# Sequence changes in a minibinder against a DUF5675 domain-containing protein

The target is a bacterial DUF5675 domain-containing protein.

Target sequence: MITLTRSNAEYFDIDGVFGKLVLQSGDENINLYTKEKIWSIMDKWPYGKPIDSCVPNGEYQIVRQYSPLNKSEELFLYNPDIGVYVYSADRKSATQRYGSIITYQDIHNIAEGCVQVGMNIAQKNGKRALTNTTKAYNILRSWVDKKNEQAIKIKWGRDRII

Starting binder sequence: MSERYERLIRVMQDLGGLGEALREILDMSDEEKEELRRAIEEYGKERGSTVPAVLAFRFALMLSQVPPEEREEFIEDFVEAVKRRYQ

Predicted starting complex, target first:
């Protein structure tokens, strides 16, 4: 079971929101951290404003698929019932999301409501940032492959993540 | 800018009624929310800074993803966090 809990208070900021990612299966429990863009909508963007917003709260399938932009196989978030697709061409309207991945890369360098993962949160140049993001991504990737787990639940939470 | 929106922005900027402001925004129609968003932008251009109001407005939008029975607790947590940060 993979659960992302986004912070609702101390880590709810103009330039991003941090969360805790828990990987749990039987006797294994791994805690990672995340960074996403904040939830940002206008009247026309019920699924969050493309590029500017994280994806909606909900349960997603993790879909392993090649990304032409990244020239690599990525972990895409997919739930058409809440307007999130792998590819733009599959959307039913222009307000729906596509191309949101779980990644190690800085969310400014990746399109659409992506989730950056890291081993910890630290201060760098007066801003919070994730650390050891490649290591965290490799842990997550290995977990998804080894456990054949293809679902993630994303929600807002009340607890502080630190 | 309407008097309603200007009043809400001032309340949020002064931190003196954030919970009531959030509840009012939550009850707004989508059109009213968009009008308020634009009003916050205009206020910032005229007055310099709108960080508390922007945070409060975006938090109110996030509450739509929170089960209704949990929303008051989220509001209380946010109000306390913002007060600690800006007071």
């Amino acid at each position: 079971m993979i659960t992302l809990t986004r912070s609702n208070a101390e880590y709810f900021d103009i330039d991003g929101v941090f969360g805790k990612l828990v990987l749990q299966s039987g006797d294994e429990n791994i805690n990672l951290y995340t960074k996403e863009k904040i939830w940002s909508i206008m009247d026309k963007w019920p699924y969050g404003k493309p590029i500017d917003s994280c994806v909606p709260n909900g349960e997603y399938q993790i879909v392993r698929q090649y990304s032409p932009l990244n020239k690599s196989e990525e972990l895409f978030l997919y739930n058409p019932d809440i307007g999130v697709y792998v590819y733009s061409a599959d959307r039913k309207s222009a307000t729906q999301r596509y191309g949101s991945i779980i990644t190690y890369q800085d969310i400014h360098n990746i399109a659409e409501g992506c989730v950056q993962v890291g081993m910890n949160i630290a201060q760098k140049n007066g801003k919070r940032a994730l650390t050891n993001t490649t290591k965290a991504y490799n842990i997550l990737r290995s977990w998804v492959d080894k456990k054949n787990e293809q679902a993630i639940k994303i929600k807002w939470g009340r607890d502080r993540i630190i | 800018m309407s008097e309603r929106y200007e009043r809400l922005i001032r309340v949020m900027q002064d931190l003196g009624g954030l919970g009531e402001a959030l509840r009012e925004i939550l009850d707004m129609s989508d059109e009213e929310k968009e009008e308020l968003r634009r009003a916050i932008e205009e206020y910032g251009k005229e007055r310099g800074s709108t960080v508390p109001a922007v945070l409060a407005f975006r938090f109110a939008l996030m509450l739509s993803q929170v089960p209704p029975e949990e929303r008051e607790e989220f509001i209380e947590d946010f109000v306390e966090a913002v007060k600690r940060r800006y007071q």

The structures and binding outcomes described here all come from a structure prediction model; none was measured in the laboratory.

## R to Y at position 58

The first candidate replaces R58, on the binder's fourth helix, with tyrosine. In the starting design, this arginine packs against the target's F12 and I38. The R58Y variant is predicted to be a far stronger binder than the parent sequence, and the change is carried forward. Y58 now rests on the target's I14 and I38. An uncharged aromatic ring probably suits this greasy patch better than a charged side chain.

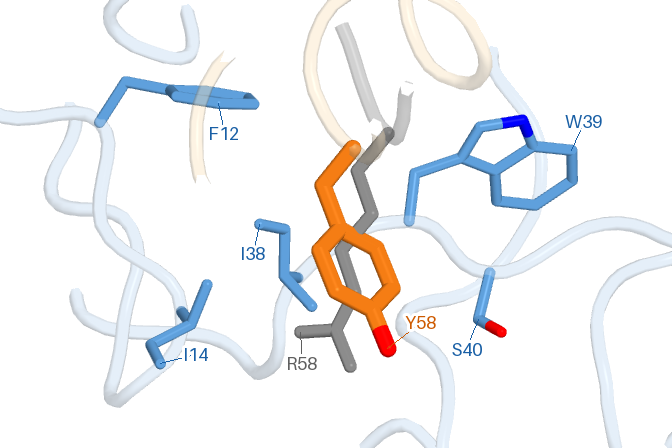
Close-up of R58Y with the old side chain in gray, the new one in orange and the target's F12, I14, I38, W39 and S40 in blue. Only one of the repeated predictions is pictured each time, with dashes for its possible hydrogen bonds; the discussion ignores those that don't recur across predictions.

## D to L at position 30 and F to M at position 74

This candidate changes two helices. On helix 3, D30 packs on the target's M42 and D43 and hydrogen-bonds to the backbone of D43, although the two acids carry like charges. On helix 5, F74 packs on the target's N8, W156, G157 and R158. The interface of the D30L and F74M variant is likely better than that of the parent sequence, and both changes are kept. L30 now packs on the target's I41, while M74 keeps N8, G157 and R158. Removing a negative charge from beside D43 may help, but the two changes are not separated.

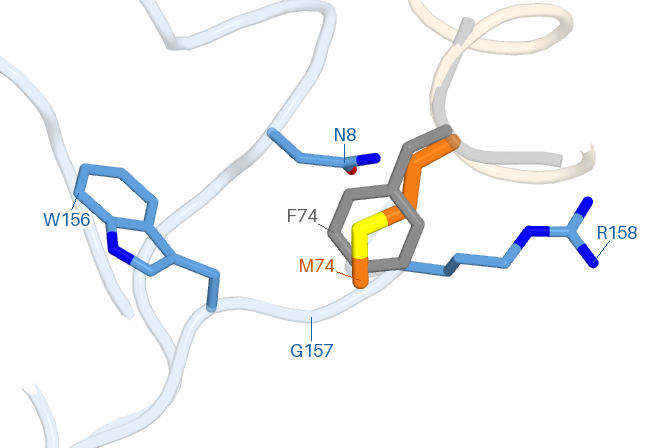
Close-up of F74M with the target's N8, W156, G157 and R158.

## F to H at position 59 and A to V at position 81

In the parent sequence, F59 on helix 4 packs on the target's N8 and F12, and A81 on helix 5 packs on the target's A9. The variant with F59H and A81V is annotated by the model as strongly affinity-lowering, so the parent sequence stays as it was. H59 hydrogen-bonds to N8 but trades F12 for Y11, and V81 makes only slight contact with A9 and R160. The weaker hold on the target's A9 and F12 may contribute, though neither change is isolated.

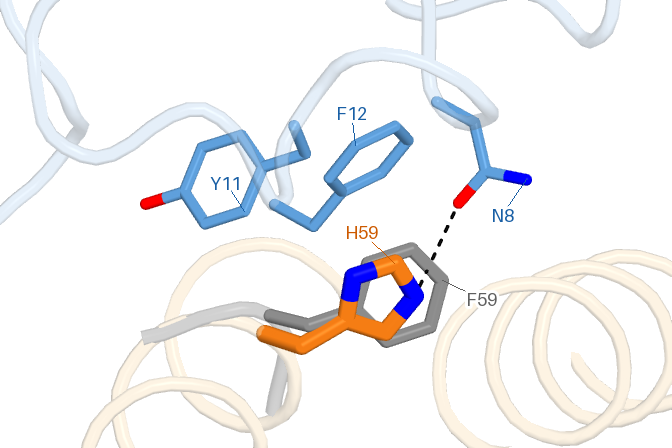
Close-up of F59H with the target's N8, Y11 and F12.

## L to D at position 30, E to R at position 34 and M to I at position 74

Here L30, which packs on the target's I41, returns to aspartate. E34 packs on the target's M42 and hydrogen-bonds to the backbone of D43 despite their like charges; it becomes arginine. M74, which packs on N8, G157 and R158, becomes isoleucine. This variant is predicted to be a far weaker binder than the parent sequence, and nothing is carried forward. R34 does form a salt bridge with the target's D43, but D30 again sits near that acid, and I74 keeps only N8. The new salt bridge apparently does not make up for the combined losses.

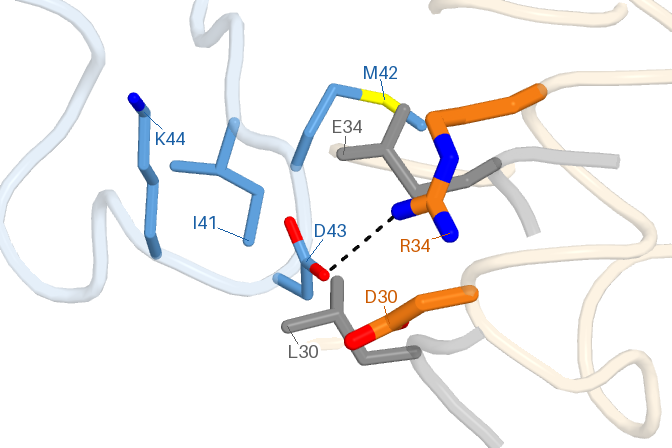
Close-up of E34R and L30D with the target's I41, M42, D43 and K44.

## E to V at position 34, F to V at position 59 and E to Q at position 73

E34 and F59 have the parent contacts already described, with the target's M42 and D43 and with N8 and F12. E73, on helix 5, packs on the target's R158 and forms a salt bridge with it. The interface of this triple variant is likely far worse than that of the parent sequence, which is retained. The model does not place the complex reliably, so new contacts cannot be read. Glutamine lacks the charge needed to pair with R158, which may be one cost among three changes.

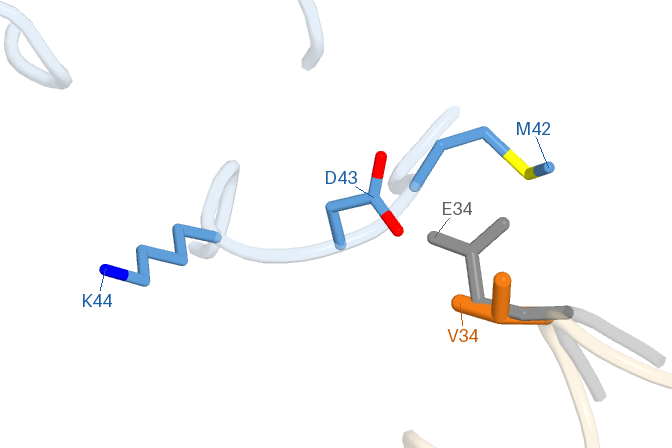
Close-up of E34V with the target's M42, D43 and K44.

## Y to D at position 58, F to N at position 59 and L to A at position 61

All three positions lie on helix 4. Y58 packs on the target's I38 and S40, F59 on N8 and F12, and L61 on M42. The variant is annotated by the model as strongly affinity-lowering, and the parent sequence is unchanged. Its predicted placement is too uncertain to describe new contacts. Together the changes remove much of the helix's nonpolar surface and put a charge near I38, a plausible reason for the result, but their effects cannot be told apart.

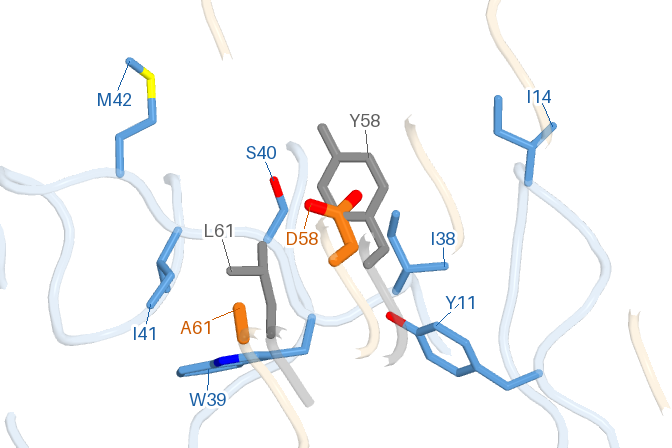
Close-up of Y58D and L61A with the target's Y11, I14, I38, W39, S40, I41 and M42.

## R to N at position 85

R85, on helix 5, hydrogen-bonds through its side chain to the backbone of the target's A9, E10 and F12, and forms a salt bridge with D13. This candidate changes it alone. The R85N variant is predicted to be a far weaker binder than the parent sequence, so R85 stays. N85 has no lasting contact with the target. Asparagine is shorter and uncharged, so it probably cannot replace the arginine's interactions.

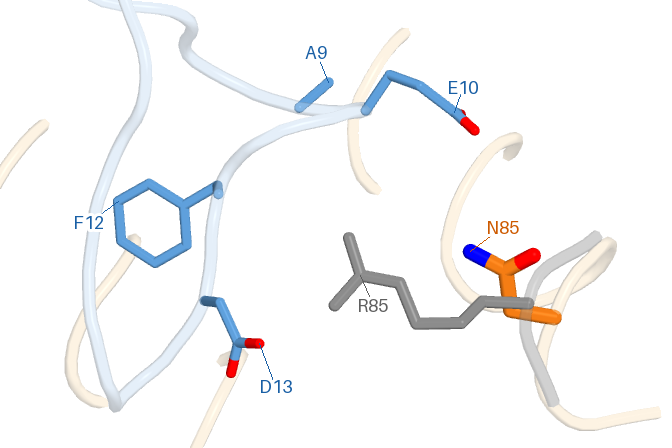
Close-up of R85N with the target's A9, E10, F12 and D13.

## Q to M at position 65, M to S at position 74 and R to L at position 85

Q65, on helix 4, packs on the target's W39, N57 and W156 and hydrogen-bonds to W156. M74 covers N8, G157 and R158, and R85 has the contacts given above. The interface of this variant is likely far worse than that of the parent sequence, which remains in place. No trustworthy arrangement emerges for the new side chains. Leucine cannot make the arginine's polar contacts, and losing R85 alone is already predicted to be costly, so that change may account for much of the result.

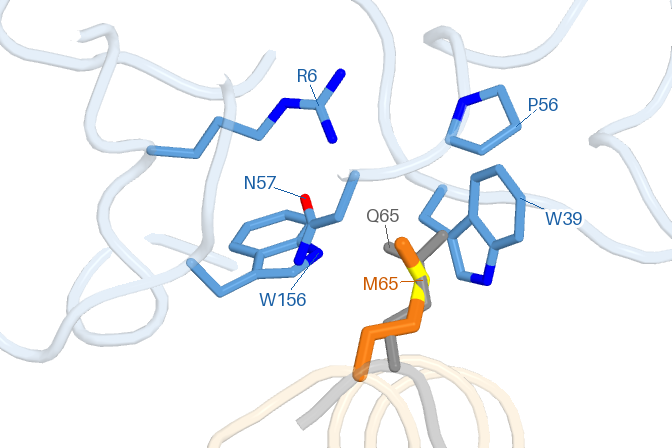
Close-up of Q65M with the target's R6, W39, P56, N57 and W156.

## F to W at position 57 and M to L at position 74

F57, on helix 4, packs on the target's M42, and M74 packs on N8, G157 and R158. The variant with F57W and M74L is annotated by the model as strongly affinity-lowering, and neither change is kept. W57 still packs on M42, and L74 keeps N8 and R158. Elsewhere, the binder's R37 loses its salt bridge with the target's D43, and L61 loses M42. Tryptophan's extra bulk may disturb this region, but the contacts do not settle which change is responsible.

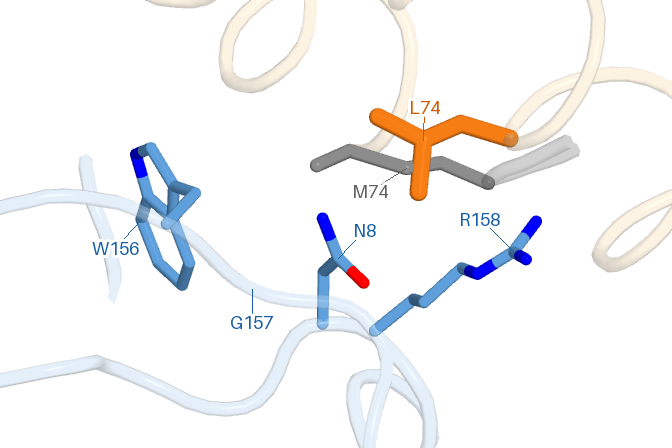
Close-up of M74L with the target's N8, W156, G157 and R158.

## F to H at position 59, A to V at position 81 and V to M at position 82

F59H and A81V appear again, now with V82M. F59 packs on the target's N8 and F12, A81 packs on A9, and V82 has no steady target contact. This variant is predicted to be a stronger binder than the parent sequence, and all three changes are carried forward. H59 hydrogen-bonds to both the side chain and backbone of N8 while keeping F12, and V81 packs on A9 and E10. Only V82M separates this candidate from the earlier pair, yet M82 does not touch the target. Its benefit may come from within the binder; the contacts do not explain it.

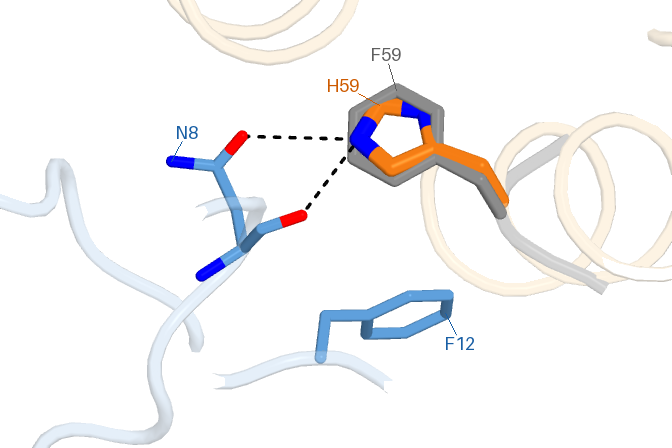
Close-up of F59H with the target's N8 and F12.

## Q to S at position 65 and M to Q at position 74

In the new parent sequence, Q65 packs on the target's W39, N57 and W156, while M74 packs on N8, W156 and G157. The interface of the Q65S and M74Q variant is likely far worse than that of the parent sequence, and both changes are dropped. The model gives no dependable view of the new contacts. Serine is much shorter than glutamine and may not reach the tryptophans, but the effect of M74Q is not separated.

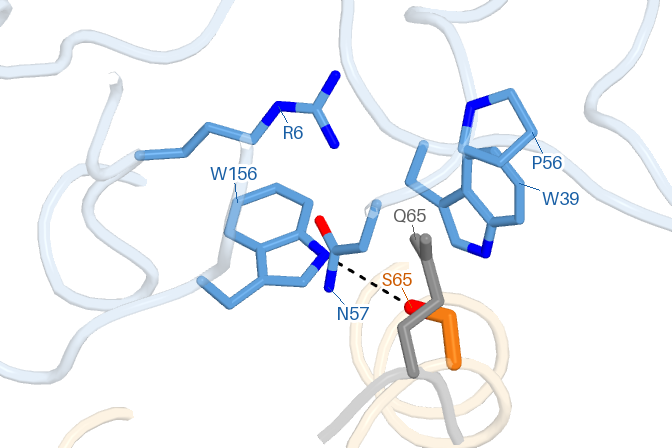
Close-up of Q65S with the target's R6, W39, P56, N57 and W156.

## M to F at position 62, F to L at position 78 and V to F at position 81

M62, on helix 4, packs on the target's N8, F12 and W156. On helix 5, F78 packs on A9, and V81 on A9 and E10. The variant is annotated by the model as strongly affinity-lowering, so the parent sequence stands. The modelled complex is too uncertain to show where the new side chains settle. Phenylalanine at position 81 may be too bulky beside A9, although any of the three changes could matter.

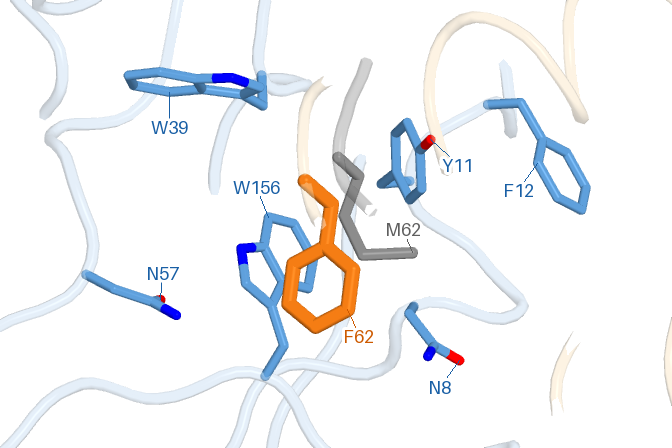
Close-up of M62F with the target's N8, Y11, F12, W39, N57 and W156.

## E to D at position 34, F to Y at position 57 and Q to E at position 65

E34 packs on the target's M42 and hydrogen-bonds to the backbone of D43, F57 packs on M42, and Q65 packs on W39, N57 and W156. This variant is predicted to be about the same as the parent sequence in binding, and the changes are not adopted. D34 preserves the earlier contacts, Y57 loses its steady contact, and E65 gains a salt bridge with the target's R6. R37 meanwhile loses its salt bridge with D43. These gains and losses may roughly cancel.

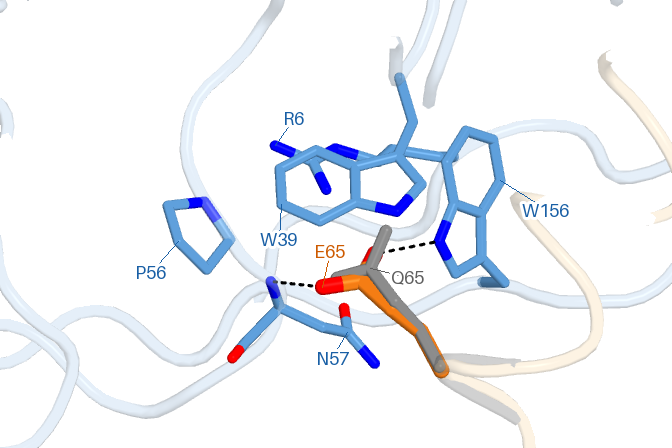
Close-up of Q65E with the target's R6, W39, P56, N57 and W156.

## M to L at position 74 and D to E at position 77

M74 packs on the target's N8, W156 and G157, and D77, on helix 5, forms a salt bridge with R158. The interface of the M74L and D77E variant is likely equal to that of the parent sequence, which is kept. L74 packs on N8, G157 and R158. E77 keeps the salt bridge and adds a hydrogen bond to N8, but also approaches the like-charged D159. Retaining the acid opposite R158 probably helps preserve the interface.

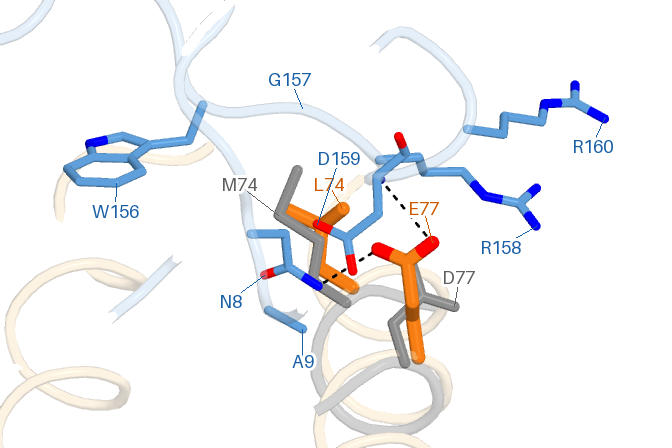
Close-up of D77E and M74L with the target's N8, A9, W156, G157, R158, D159 and R160.

## R to D at position 85

R85 still hydrogen-bonds to the backbone of the target's A9, E10 and F12, though it now lies near the like-charged R128. This candidate reverses its charge. The R85D variant is annotated by the model as strongly affinity-lowering, and R85 remains. D85 makes no steady contact with the target. The shorter, acidic side chain probably cannot recover the arginine's backbone interactions.

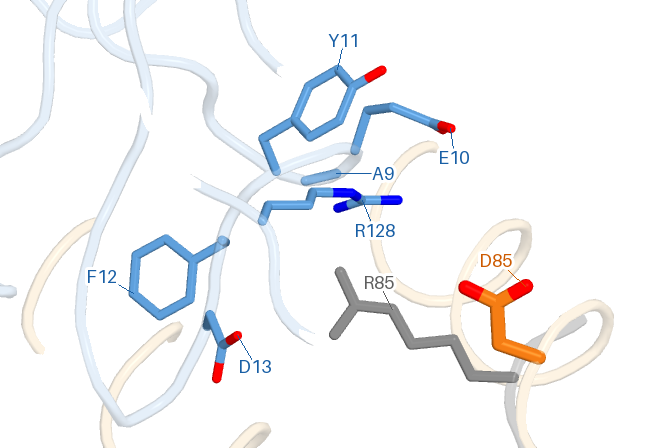
Close-up of R85D with the target's A9, E10, Y11, F12, D13 and R128.

## Final sequence

The best predicted design carries R58Y, D30L, F74M, F59H, A81V and V82M. It is predicted to bind far better than the starting design, but real binding remains untested.

Final binder sequence: MSERYERLIRVMQDLGGLGEALREILDMSLEEKEELRRAIEEYGKERGSTVPAVLAFYHALMLSQVPPEEREEMIEDFVEVMKRRYQ

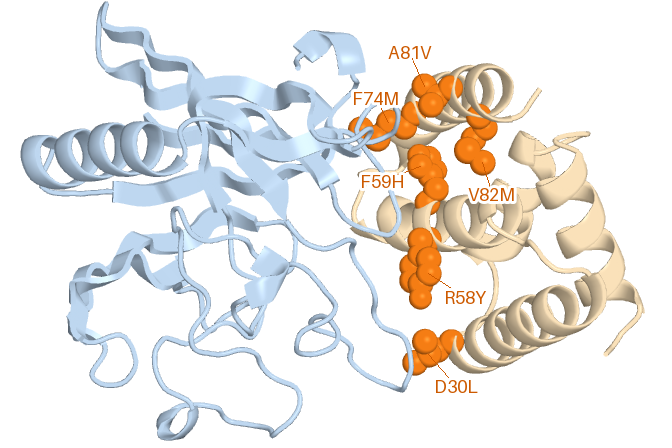
The whole final complex, with the target in pale blue, the binder in pale orange and the side chains that differ from the start as orange spheres.

## What this target wants from a binder

The predictions most clearly favor arginine at position 85, where it reaches the backbone of the target's A9, E10 and F12. Asparagine and aspartate each fail there as single changes. They also favor tyrosine over arginine at position 58, against the target's isoleucines.

Other lessons are less certain because changes came together. Leucine at position 30 fits beside I41 and avoids another acid near D43. At position 34, glutamate and aspartate both appear acceptable, while arginine and valine occur only in weaker predicted designs. Acids at positions 73 and 77 suit the target's R158.

At position 65, glutamine or glutamate can span W39, N57 and W156; serine and methionine appear only in failing combinations. Position 74 favors methionine, with leucine tolerated in one combination but not another. Histidine at position 59 can engage N8 and F12, but its predicted success depends on context, including methionine at position 82. Valine at position 81 carries the same caution.

Overall, the predictions favor nonpolar or aromatic side chains over the target's isoleucines and M42, acids facing R158, and a long, basic side chain at position 85. They advise against shortening that arginine or removing its charge, and against assuming that a new salt bridge will offset losses elsewhere.